Mutating a nanobody against a DUF5405 family protein

The surface this nanobody covered was a stretch of largely hydrophobic β-strands and part of a neighbouring helix on its target, a DUF5405 family protein from Enterobacterales. All structures and binding effects here were computed rather than measured, so they may be mistaken.

Target sequence: MRLDIDDRYAITRYKDDYVLNAITSGEHGEPRLAVLAIYQTRVELVSDLLNHATRRAGLADIPALIAETQRLAELCQRAFALPTL

Starting nanobody: QVQLVESGGGSVQAGGSLRLSCAASGTTSSYFFYGWFRQAPGKEREGVAALSDIGDSPYYADSVKGRFTVSLDNAKNTVYLQMNSLKPEDTALYYCAAKELRGGRLDPFGGYDYWGQGTQVTVSA

Predicted starting complex, target first:
Amino acid sequence: MRLDIDDRYAITRYKDDYVLNAITSGEHGEPRLAVLAIYQTRVELVSDLLNHATRRAGLADIPALIAETQRLAELCQRAFALPTL
Amino acid sequence: QVQLVESGGGSVQAGGSLRLSCAASGTTSSYFFYGWFRQAPGKEREGVAALSDIGDSPYYADSVKGRFTVSLDNAKNTVYLQMNSLKPEDTALYYCAAKELRGGRLDPFGGYDYWGQGTQVTVSA
């Protein structure tokens, strides 16, 4: 199973666990997955991903941080095929 | 109880090669990231290369890409750093480090808990 969140992150399975991966470029420019962390639950993974991705984006103000967090959360919803409310 | 023992350091002329080894023990109950770090006198320690024991794609510092290769032999619990095209700027004390992959920091070069004693690499002009 591979679920792309966006062009930077993908989720895979390793046994019964969830693996968060960075999408990187290989030697010839081809996309490759590089492991970042492993989690027992989807909730743990999504929580860490949102924290990590918003810090890396270098957001300078709280409204921008909130908007980016909402955007990534919606992408995670779609990737895991969760209902929208 | 995790222990890391480095070996393979030494002196070499610029353009030469060395292979560092890091024997890991106490790691059978979890998944780990392994990293190689280096520290030159008077400088801050910096990450060089890292990989997890469950994936194939390592991380490298820009200064060593294309010259250094990190690998893991899971059967021997040994992490290797192949260093080619060595430069005097690569002179440093090289450390092996490990961290658990679960519940960790998402920085491949941050949050390491277990460290070896280091092995010296000296590159002469």

Numbering runs sequentially along each chain, with no antibody scheme. Every trial mutated the incumbent, meaning the best nanobody up to that point, and was compared with it.

1. G55L put a side chain on a CDR2 glycine that had only grazed target V35. Predicted binding by the G55L variant trailed that of the incumbent. The leucine did settle against target L33 and V35, so the added contact did not explain the decline. Possibly the loop relied on the backbone freedom of glycine.

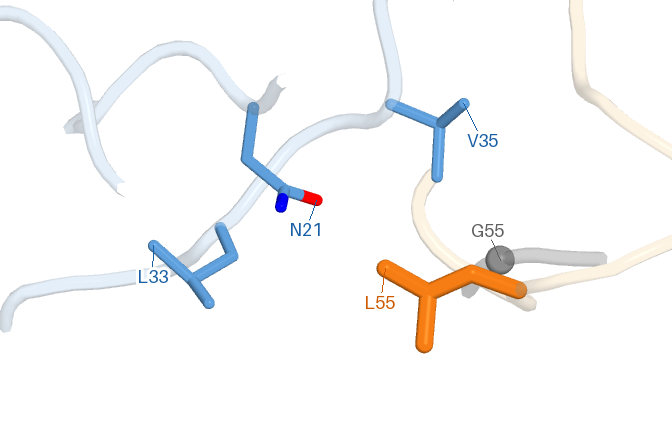
G55L near target N21, L33 and V35, with the old side chain gray, the new one orange and target residues blue, as in all the close-ups. These views use one predicted model apiece and draw its polar contacts as dashes; a bond that most other predictions lack is treated as absent in the text.

2. G55Y changed the same glycine, while L106V shortened a CDR3 leucine lying against target L20, L36, D48 and H52. Introducing both gave a steep decline in predicted binding, and the nanobody could no longer be placed reliably. Valine may have been too short to span strand and helix, but position 55 had already resisted a larger residue, so either could have been responsible.

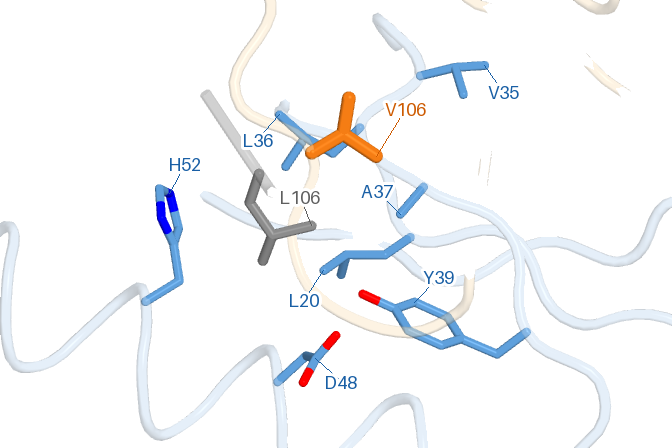
L106V, laid onto the earlier pose, with target L20, L36, D48 and H52.

3. R102W replaced the CDR3 arginine that formed a salt bridge with target D17. When it was introduced, predicted binding was left essentially unchanged. The tryptophan rested on target D17, I38, Y39 and Q40, and nanobody L101 and G103 gained backbone hydrogen bonds to target I38. Those gains probably offset the lost charge pair. The incumbent stayed.

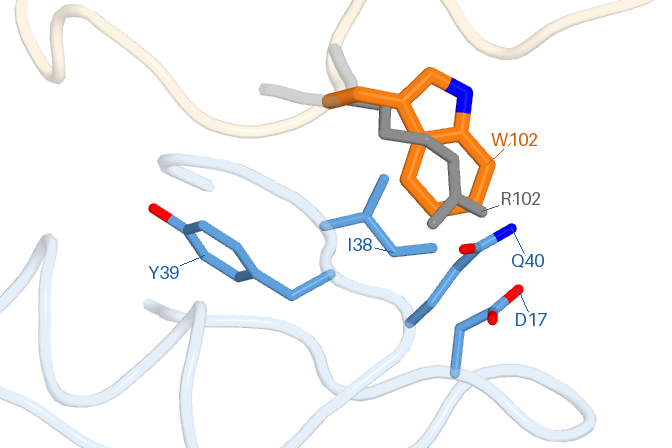
R102W beside target D17, I38, Y39 and Q40.

4. F33Y added a hydroxyl to a CDR1 ring that sat on target V35 and L36. S57D replaced a CDR2 serine that touched target A34 and hydrogen-bonded to the backbone of target L33. On a quick pass, the pair seemed to hurt predicted binding badly, leaving no dependable bound structure. Both brought more polarity to a greasy strand, which may have been costly, though their effects were not separated.

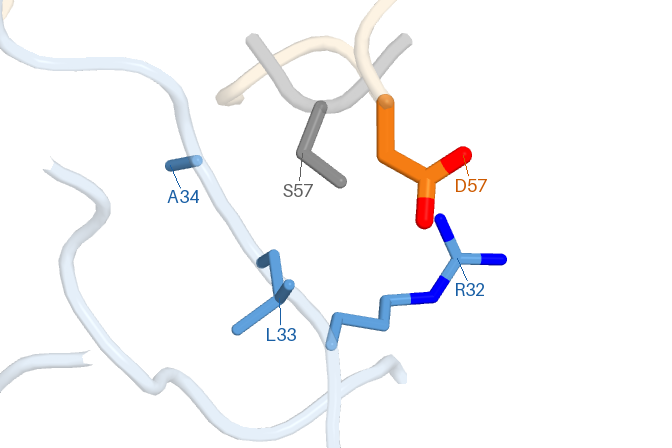
S57D beside target R32, L33 and A34.

5. Y31K swapped a CDR1 tyrosine lying on target Y14 and I38 for lysine, and L106I altered the leucine bridging strand and helix. The predicted result was a major setback, without a trustworthy pose. Isoleucine is as hydrophobic as leucine but branches nearer the backbone, so shape may have mattered at 106. The loss of the tyrosine ring was an equally open explanation.

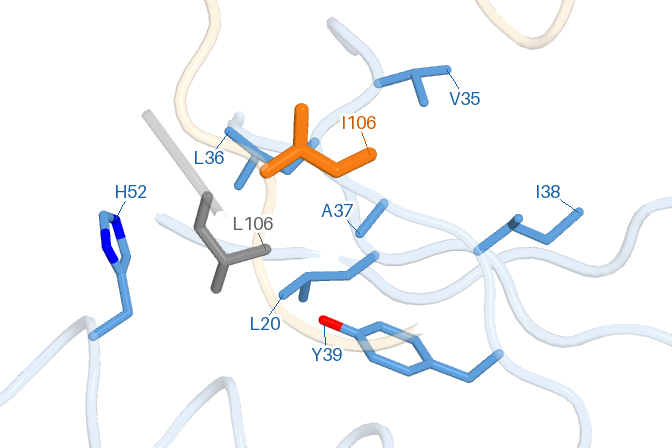
L106I, laid onto the earlier pose, with target L20, L36, Y39 and H52.

6. F33I removed the ring over target V35 and L36, and I54M changed a CDR2 isoleucine nestled among target Y14, V19 and V35. Predicted binding by this variant fell far behind that of the incumbent, and its placement was uncertain. Both replacements were hydrophobic, which suggested that greasiness alone was not enough at one or both sites.

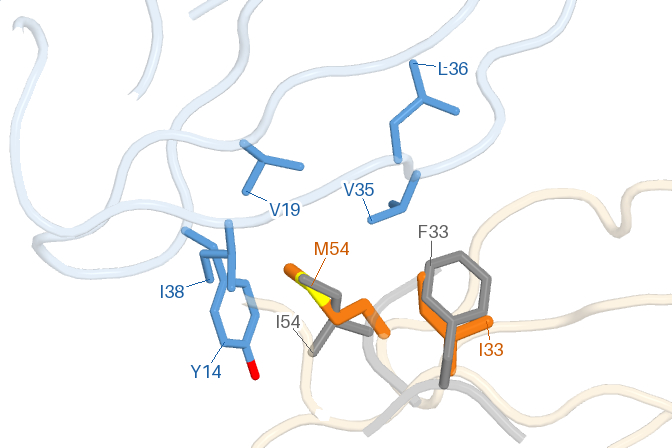
I54M and F33I with target Y14, V19, V35, L36 and I38.

7. I54W enlarged that same isoleucine. Y59W replaced a CDR2 tyrosine that lay along target A34 and V35 and hydrogen-bonded to their backbone. Together they brought a sharp drop in predicted binding, with no convincing complex. Tryptophan lacks the hydroxyl that probably made those bonds, and two bulky rings may also have crowded the strand.

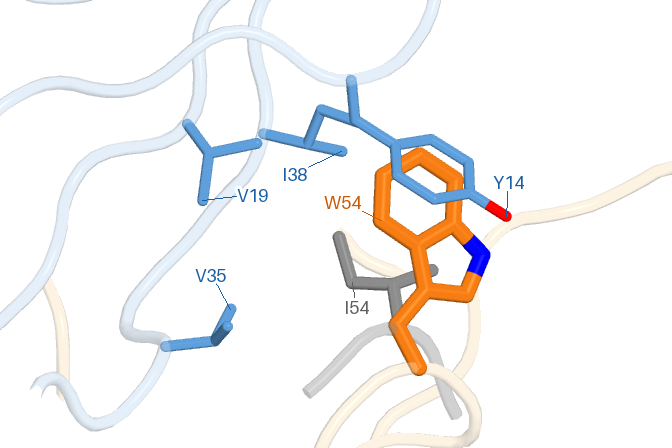
I54W, laid onto the earlier pose, with target Y14, V19, V35 and I38.

8. S57I replaced the serine bonded to the backbone of target L33, and D107E lengthened a CDR3 aspartate that had no lasting target contact. With both in place, predicted binding improved. The isoleucine gave up the hydrogen bond but covered target R32, L33 and A34, while the glutamate reached a salt bridge with target R55. Broader packing, longer reach or both could have helped. This variant became the incumbent.

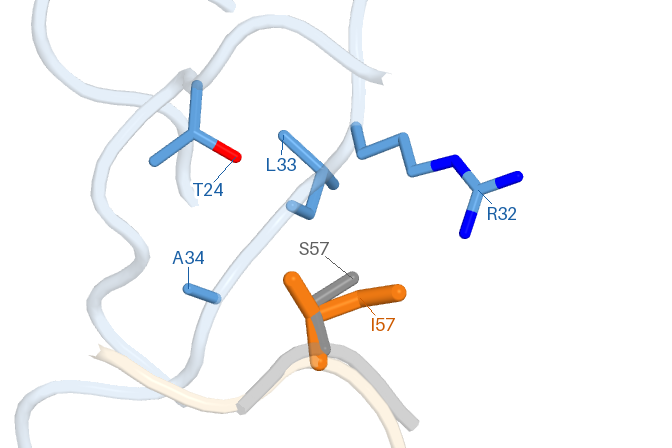
S57I beside target T24, R32, L33 and A34.

9. I54Y put a ring where isoleucine met target Y14 and V35, and P108W replaced a CDR3 proline resting on target L36. At a glance, the combination looked very damaging to predicted binding, and no reliable pose emerged. The tyrosine may have been too large, or the loop may have needed proline's rigidity.

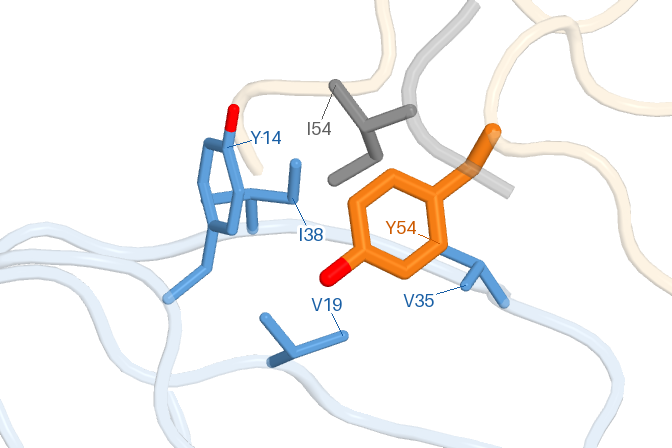
I54Y with target Y14, V19, V35 and I38.

10. I57S restored serine where isoleucine now covered target R32, L33 and A34, and L106V again shortened the leucine contacting target L20, L36, D48 and H52. In summary, this was a large predicted setback, with the binding mode unresolved. Serine had supported a bound pose in the starting design, so suspicion fell more on the valine, although it was not tested alone.

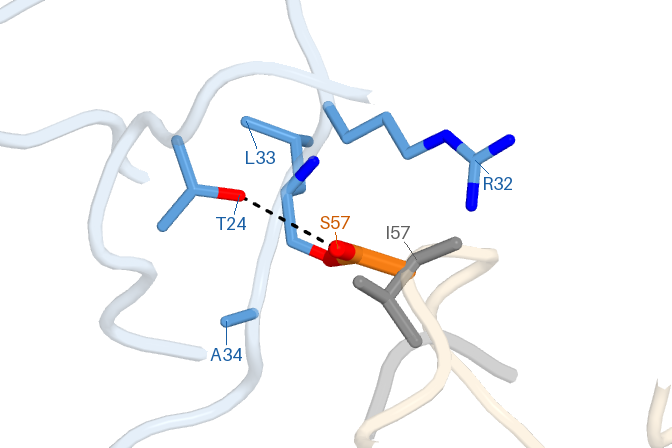
I57S beside target T24, R32, L33 and A34.

11. Y31R replaced the tyrosine on target Y14 and I38. Predicted binding by the Y31R variant resembled that of the incumbent, which was retained. Arginine kept only the I38 contact, and nanobody L101 and L106 lost touch with target A37 and L36, respectively. The ring was apparently dispensable. Since a long cation was tolerated here, L106I became the likelier cause in trial 5.

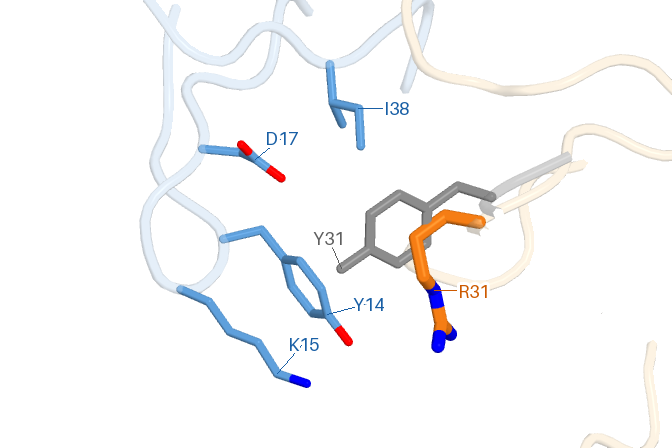
Y31R with target Y14, K15, D17 and I38.

12. G104A added a methyl to a CDR3 glycine that skimmed target D48, and R105S trimmed an arginine with no persistent target contact. The two together yielded an improvement in predicted binding. Alanine brushed target L36, A37 and Y39, serine brushed target L36, and nanobody E107 lost its salt bridge to target R55. Such light contacts hardly explained the gain; perhaps the loop sat more comfortably. Both mutations were carried forward.

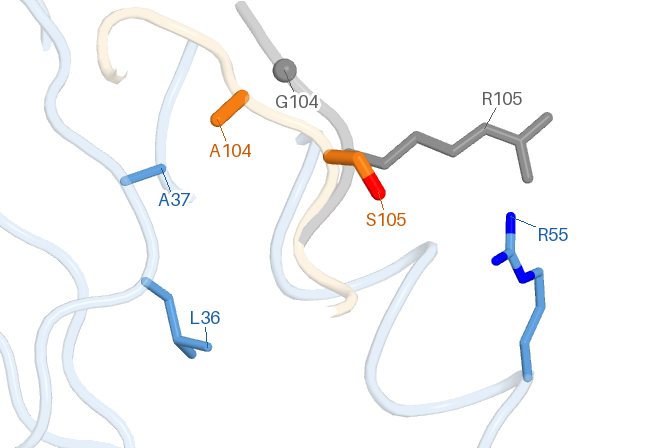
G104A and R105S with target L36, A37 and R55.

13. I57T put a smaller, polar residue in place of the isoleucine over target R32, L33 and A34. This left predicted binding about where it was. Threonine touched all three and added hydrogen bonds to target R32 and the backbone of target L33. Its similar β-branched shape probably preserved the fit, with the new bonds making up for lost hydrophobic surface. The incumbent kept isoleucine.

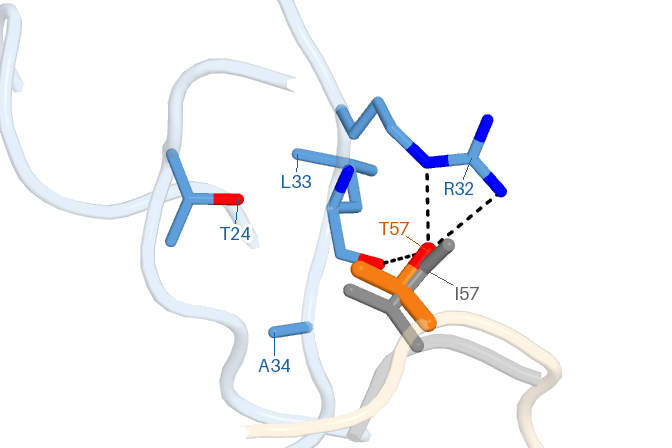
I57T beside target T24, R32, L33 and A34.

14. G103Y replaced a glycine whose backbone by now hydrogen-bonded to that of target I38, and A104F enlarged the alanine just reaching target L36, A37 and Y39. In short, they appeared to hurt predicted binding severely, and the model found no secure placement. A loop running this close to the target strand probably had no room for one or both rings.

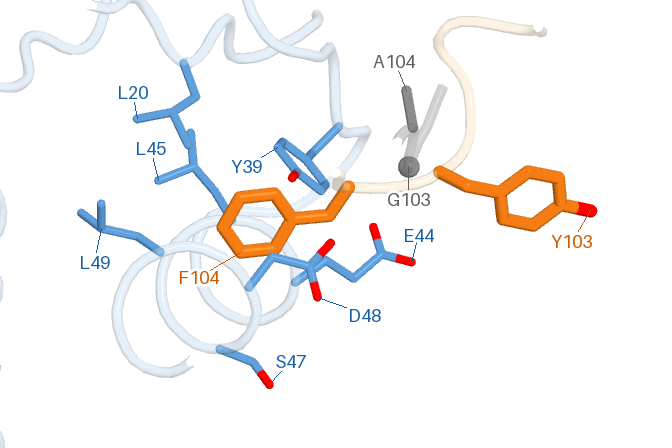
G103Y and A104F, laid onto the earlier pose, with target L20, Y39, L45 and D48.

15. I57T was tried again at the contact with target R32, L33 and A34, now with L106F at the leucine touching target L20, L36, D48 and H52. The prediction was a heavy setback, although a pose remained. Threonine kept its packing and its bond to the target L33 backbone, while phenylalanine traded target L36 for L49. Nanobody I54 gained target I38, but nanobody F33 lost target L36, Y59 lost its packing on target V35, and L101 lost its backbone bond to target I38. As I57T alone had been neutral, the ring was the likely cause, perhaps by levering the nanobody off the strand.

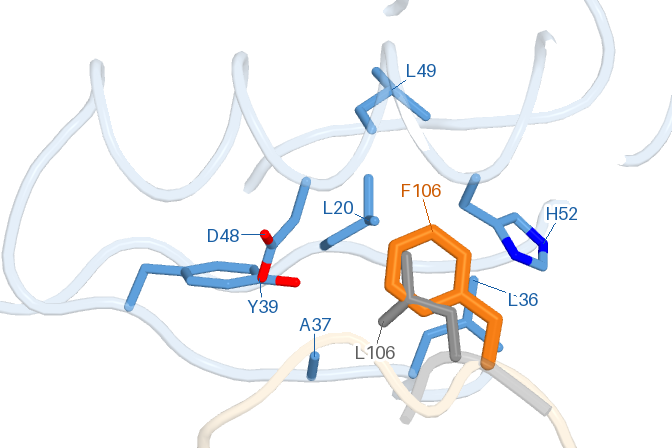
L106F with target L20, L36, D48, L49 and H52.

16. I54S shrank the isoleucine among target Y14, V19 and V35, and E107Q neutralised a glutamate that was now paired with target R56. Predicted binding lagged far behind that of the incumbent, with no credible docked structure. Hydrophobic cover and a charge pair were removed at once, so neither loss could be singled out.

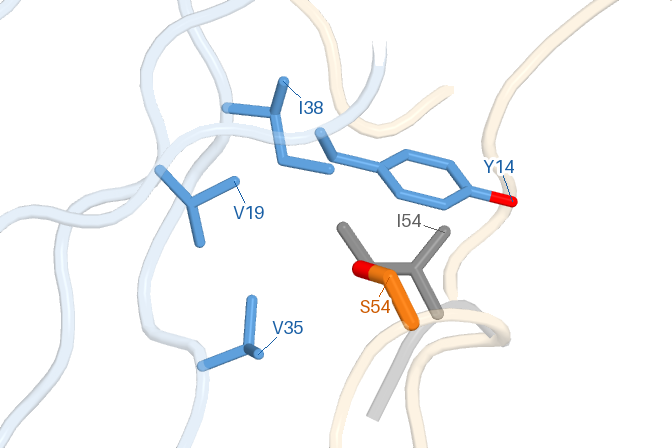
I54S with target Y14, V19, V35 and I38.

17. I54L reshaped the same isoleucine, and R102W replaced the arginine that paired with target D17 and leaned on target I38. Adding both produced no real shift in predicted binding, and neither was kept. Leucine touched only target Y14, while tryptophan again covered target D17, I38, Y39 and Q40. Nanobody Y59 picked up target L36, and F33 lost target V35. With R102W neutral earlier, leucine looked an acceptable substitute at 54, probably because it matches isoleucine in size.

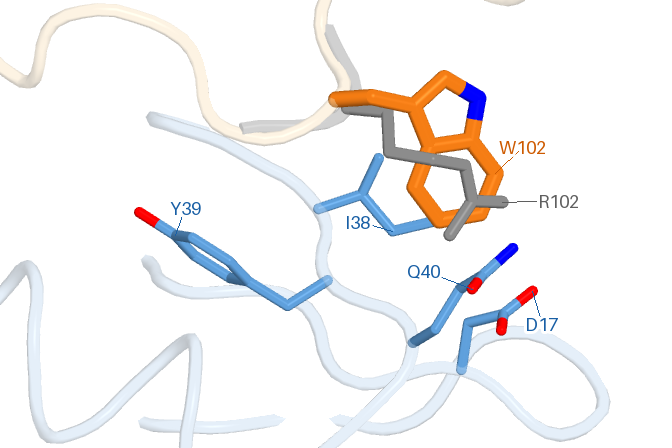
R102W beside target D17, I38, Y39 and Q40.

18. F33M exchanged the ring on target V35 and L36 for a flexible chain. Once it was introduced, predicted binding was stronger. Methionine made only glancing contact with those two residues, and nanobody L101 lost target A37, so the contacts did not account for the gain. A slim, unbranched side chain may have relieved crowding in a way that tyrosine and isoleucine could not. This became the incumbent.

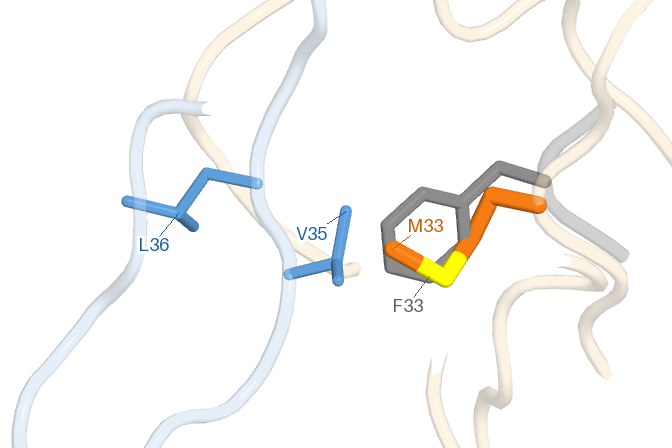
F33M beside target V35 and L36.

19. L101F enlarged a CDR3 leucine that touched target V35 and shared a backbone hydrogen bond with target I38. L106R put a charge on the leucine lying against target L20 and H52. On a quick pass, they seemed to hurt predicted binding greatly, and the pose became unreliable. Arginine probably suited that partly hydrophobic site poorly despite nearby target D48, though the ring at 101 could also have disturbed the backbone pairing.

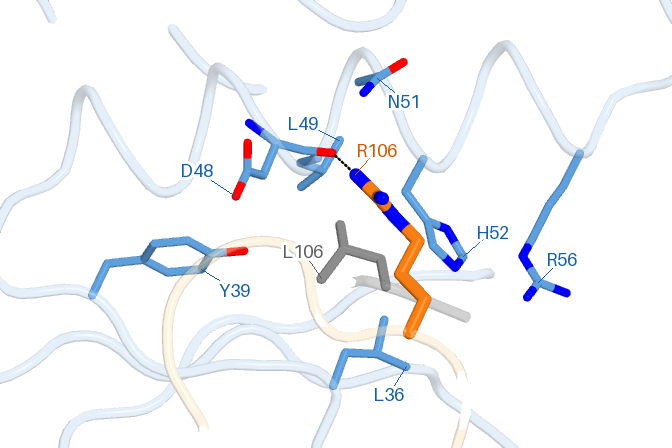
L106R with target L36, Y39, D48, H52 and R56.

The best design overall came from trial 18 and carried F33M, S57I, G104A, R105S and D107E. It was predicted to bind far better than the starting nanobody, with a confidently modelled interface.

Final nanobody: QVQLVESGGGSVQAGGSLRLSCAASGTTSSYFMYGWFRQAPGKEREGVAALSDIGDIPYYADSVKGRFTVSLDNAKNTVYLQMNSLKPEDTALYYCAAKELRGASLEPFGGYDYWGQGTQVTVSA

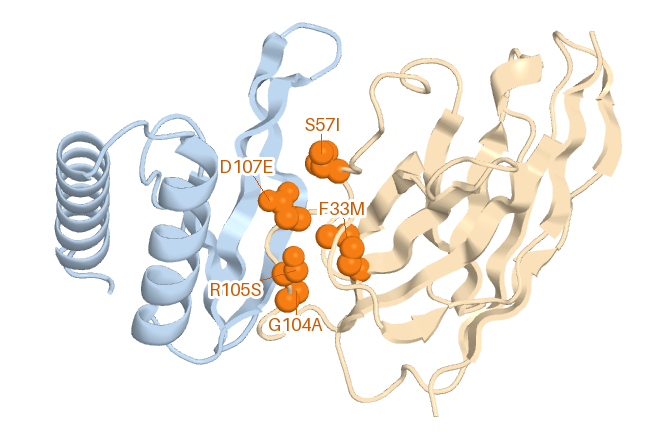
The final complex, with the target pale blue, the nanobody pale orange and the side chains that differ from the start as orange spheres.

The predictions favored a binder that followed the target strand from R32 to I38. In CDR2, that meant isoleucine or threonine at 57 over target R32 to A34, tyrosine at 59 bonding to the backbone of target A34 and V35, and serine at 52 against target V35. Isoleucine or leucine suited 54, beside target Y14, and glycine suited 55. In CDR1, methionine was preferred at 33, while 31 accepted tyrosine or arginine against target I38.

In CDR3, the favored arrangement had L101 and G103 pairing with the backbone of target I38, small residues at 104 and 105, leucine at 106 against target L20 and H52, and proline at 108 on target L36. Position 102 accepted arginine or tryptophan near target D17. Glutamate at 107 lay by the target helix, but its salt bridges came and went.

The predictions argued most consistently against replacing nanobody L106, and against new aromatic bulk at 54, 55, 101, 103, 104 or 108. Those warnings came mostly from paired mutations, so the blame at any one position remained uncertain. Overall, the models favored compact side chains that fitted closely and left the hydrogen bonds to the target backbone undisturbed.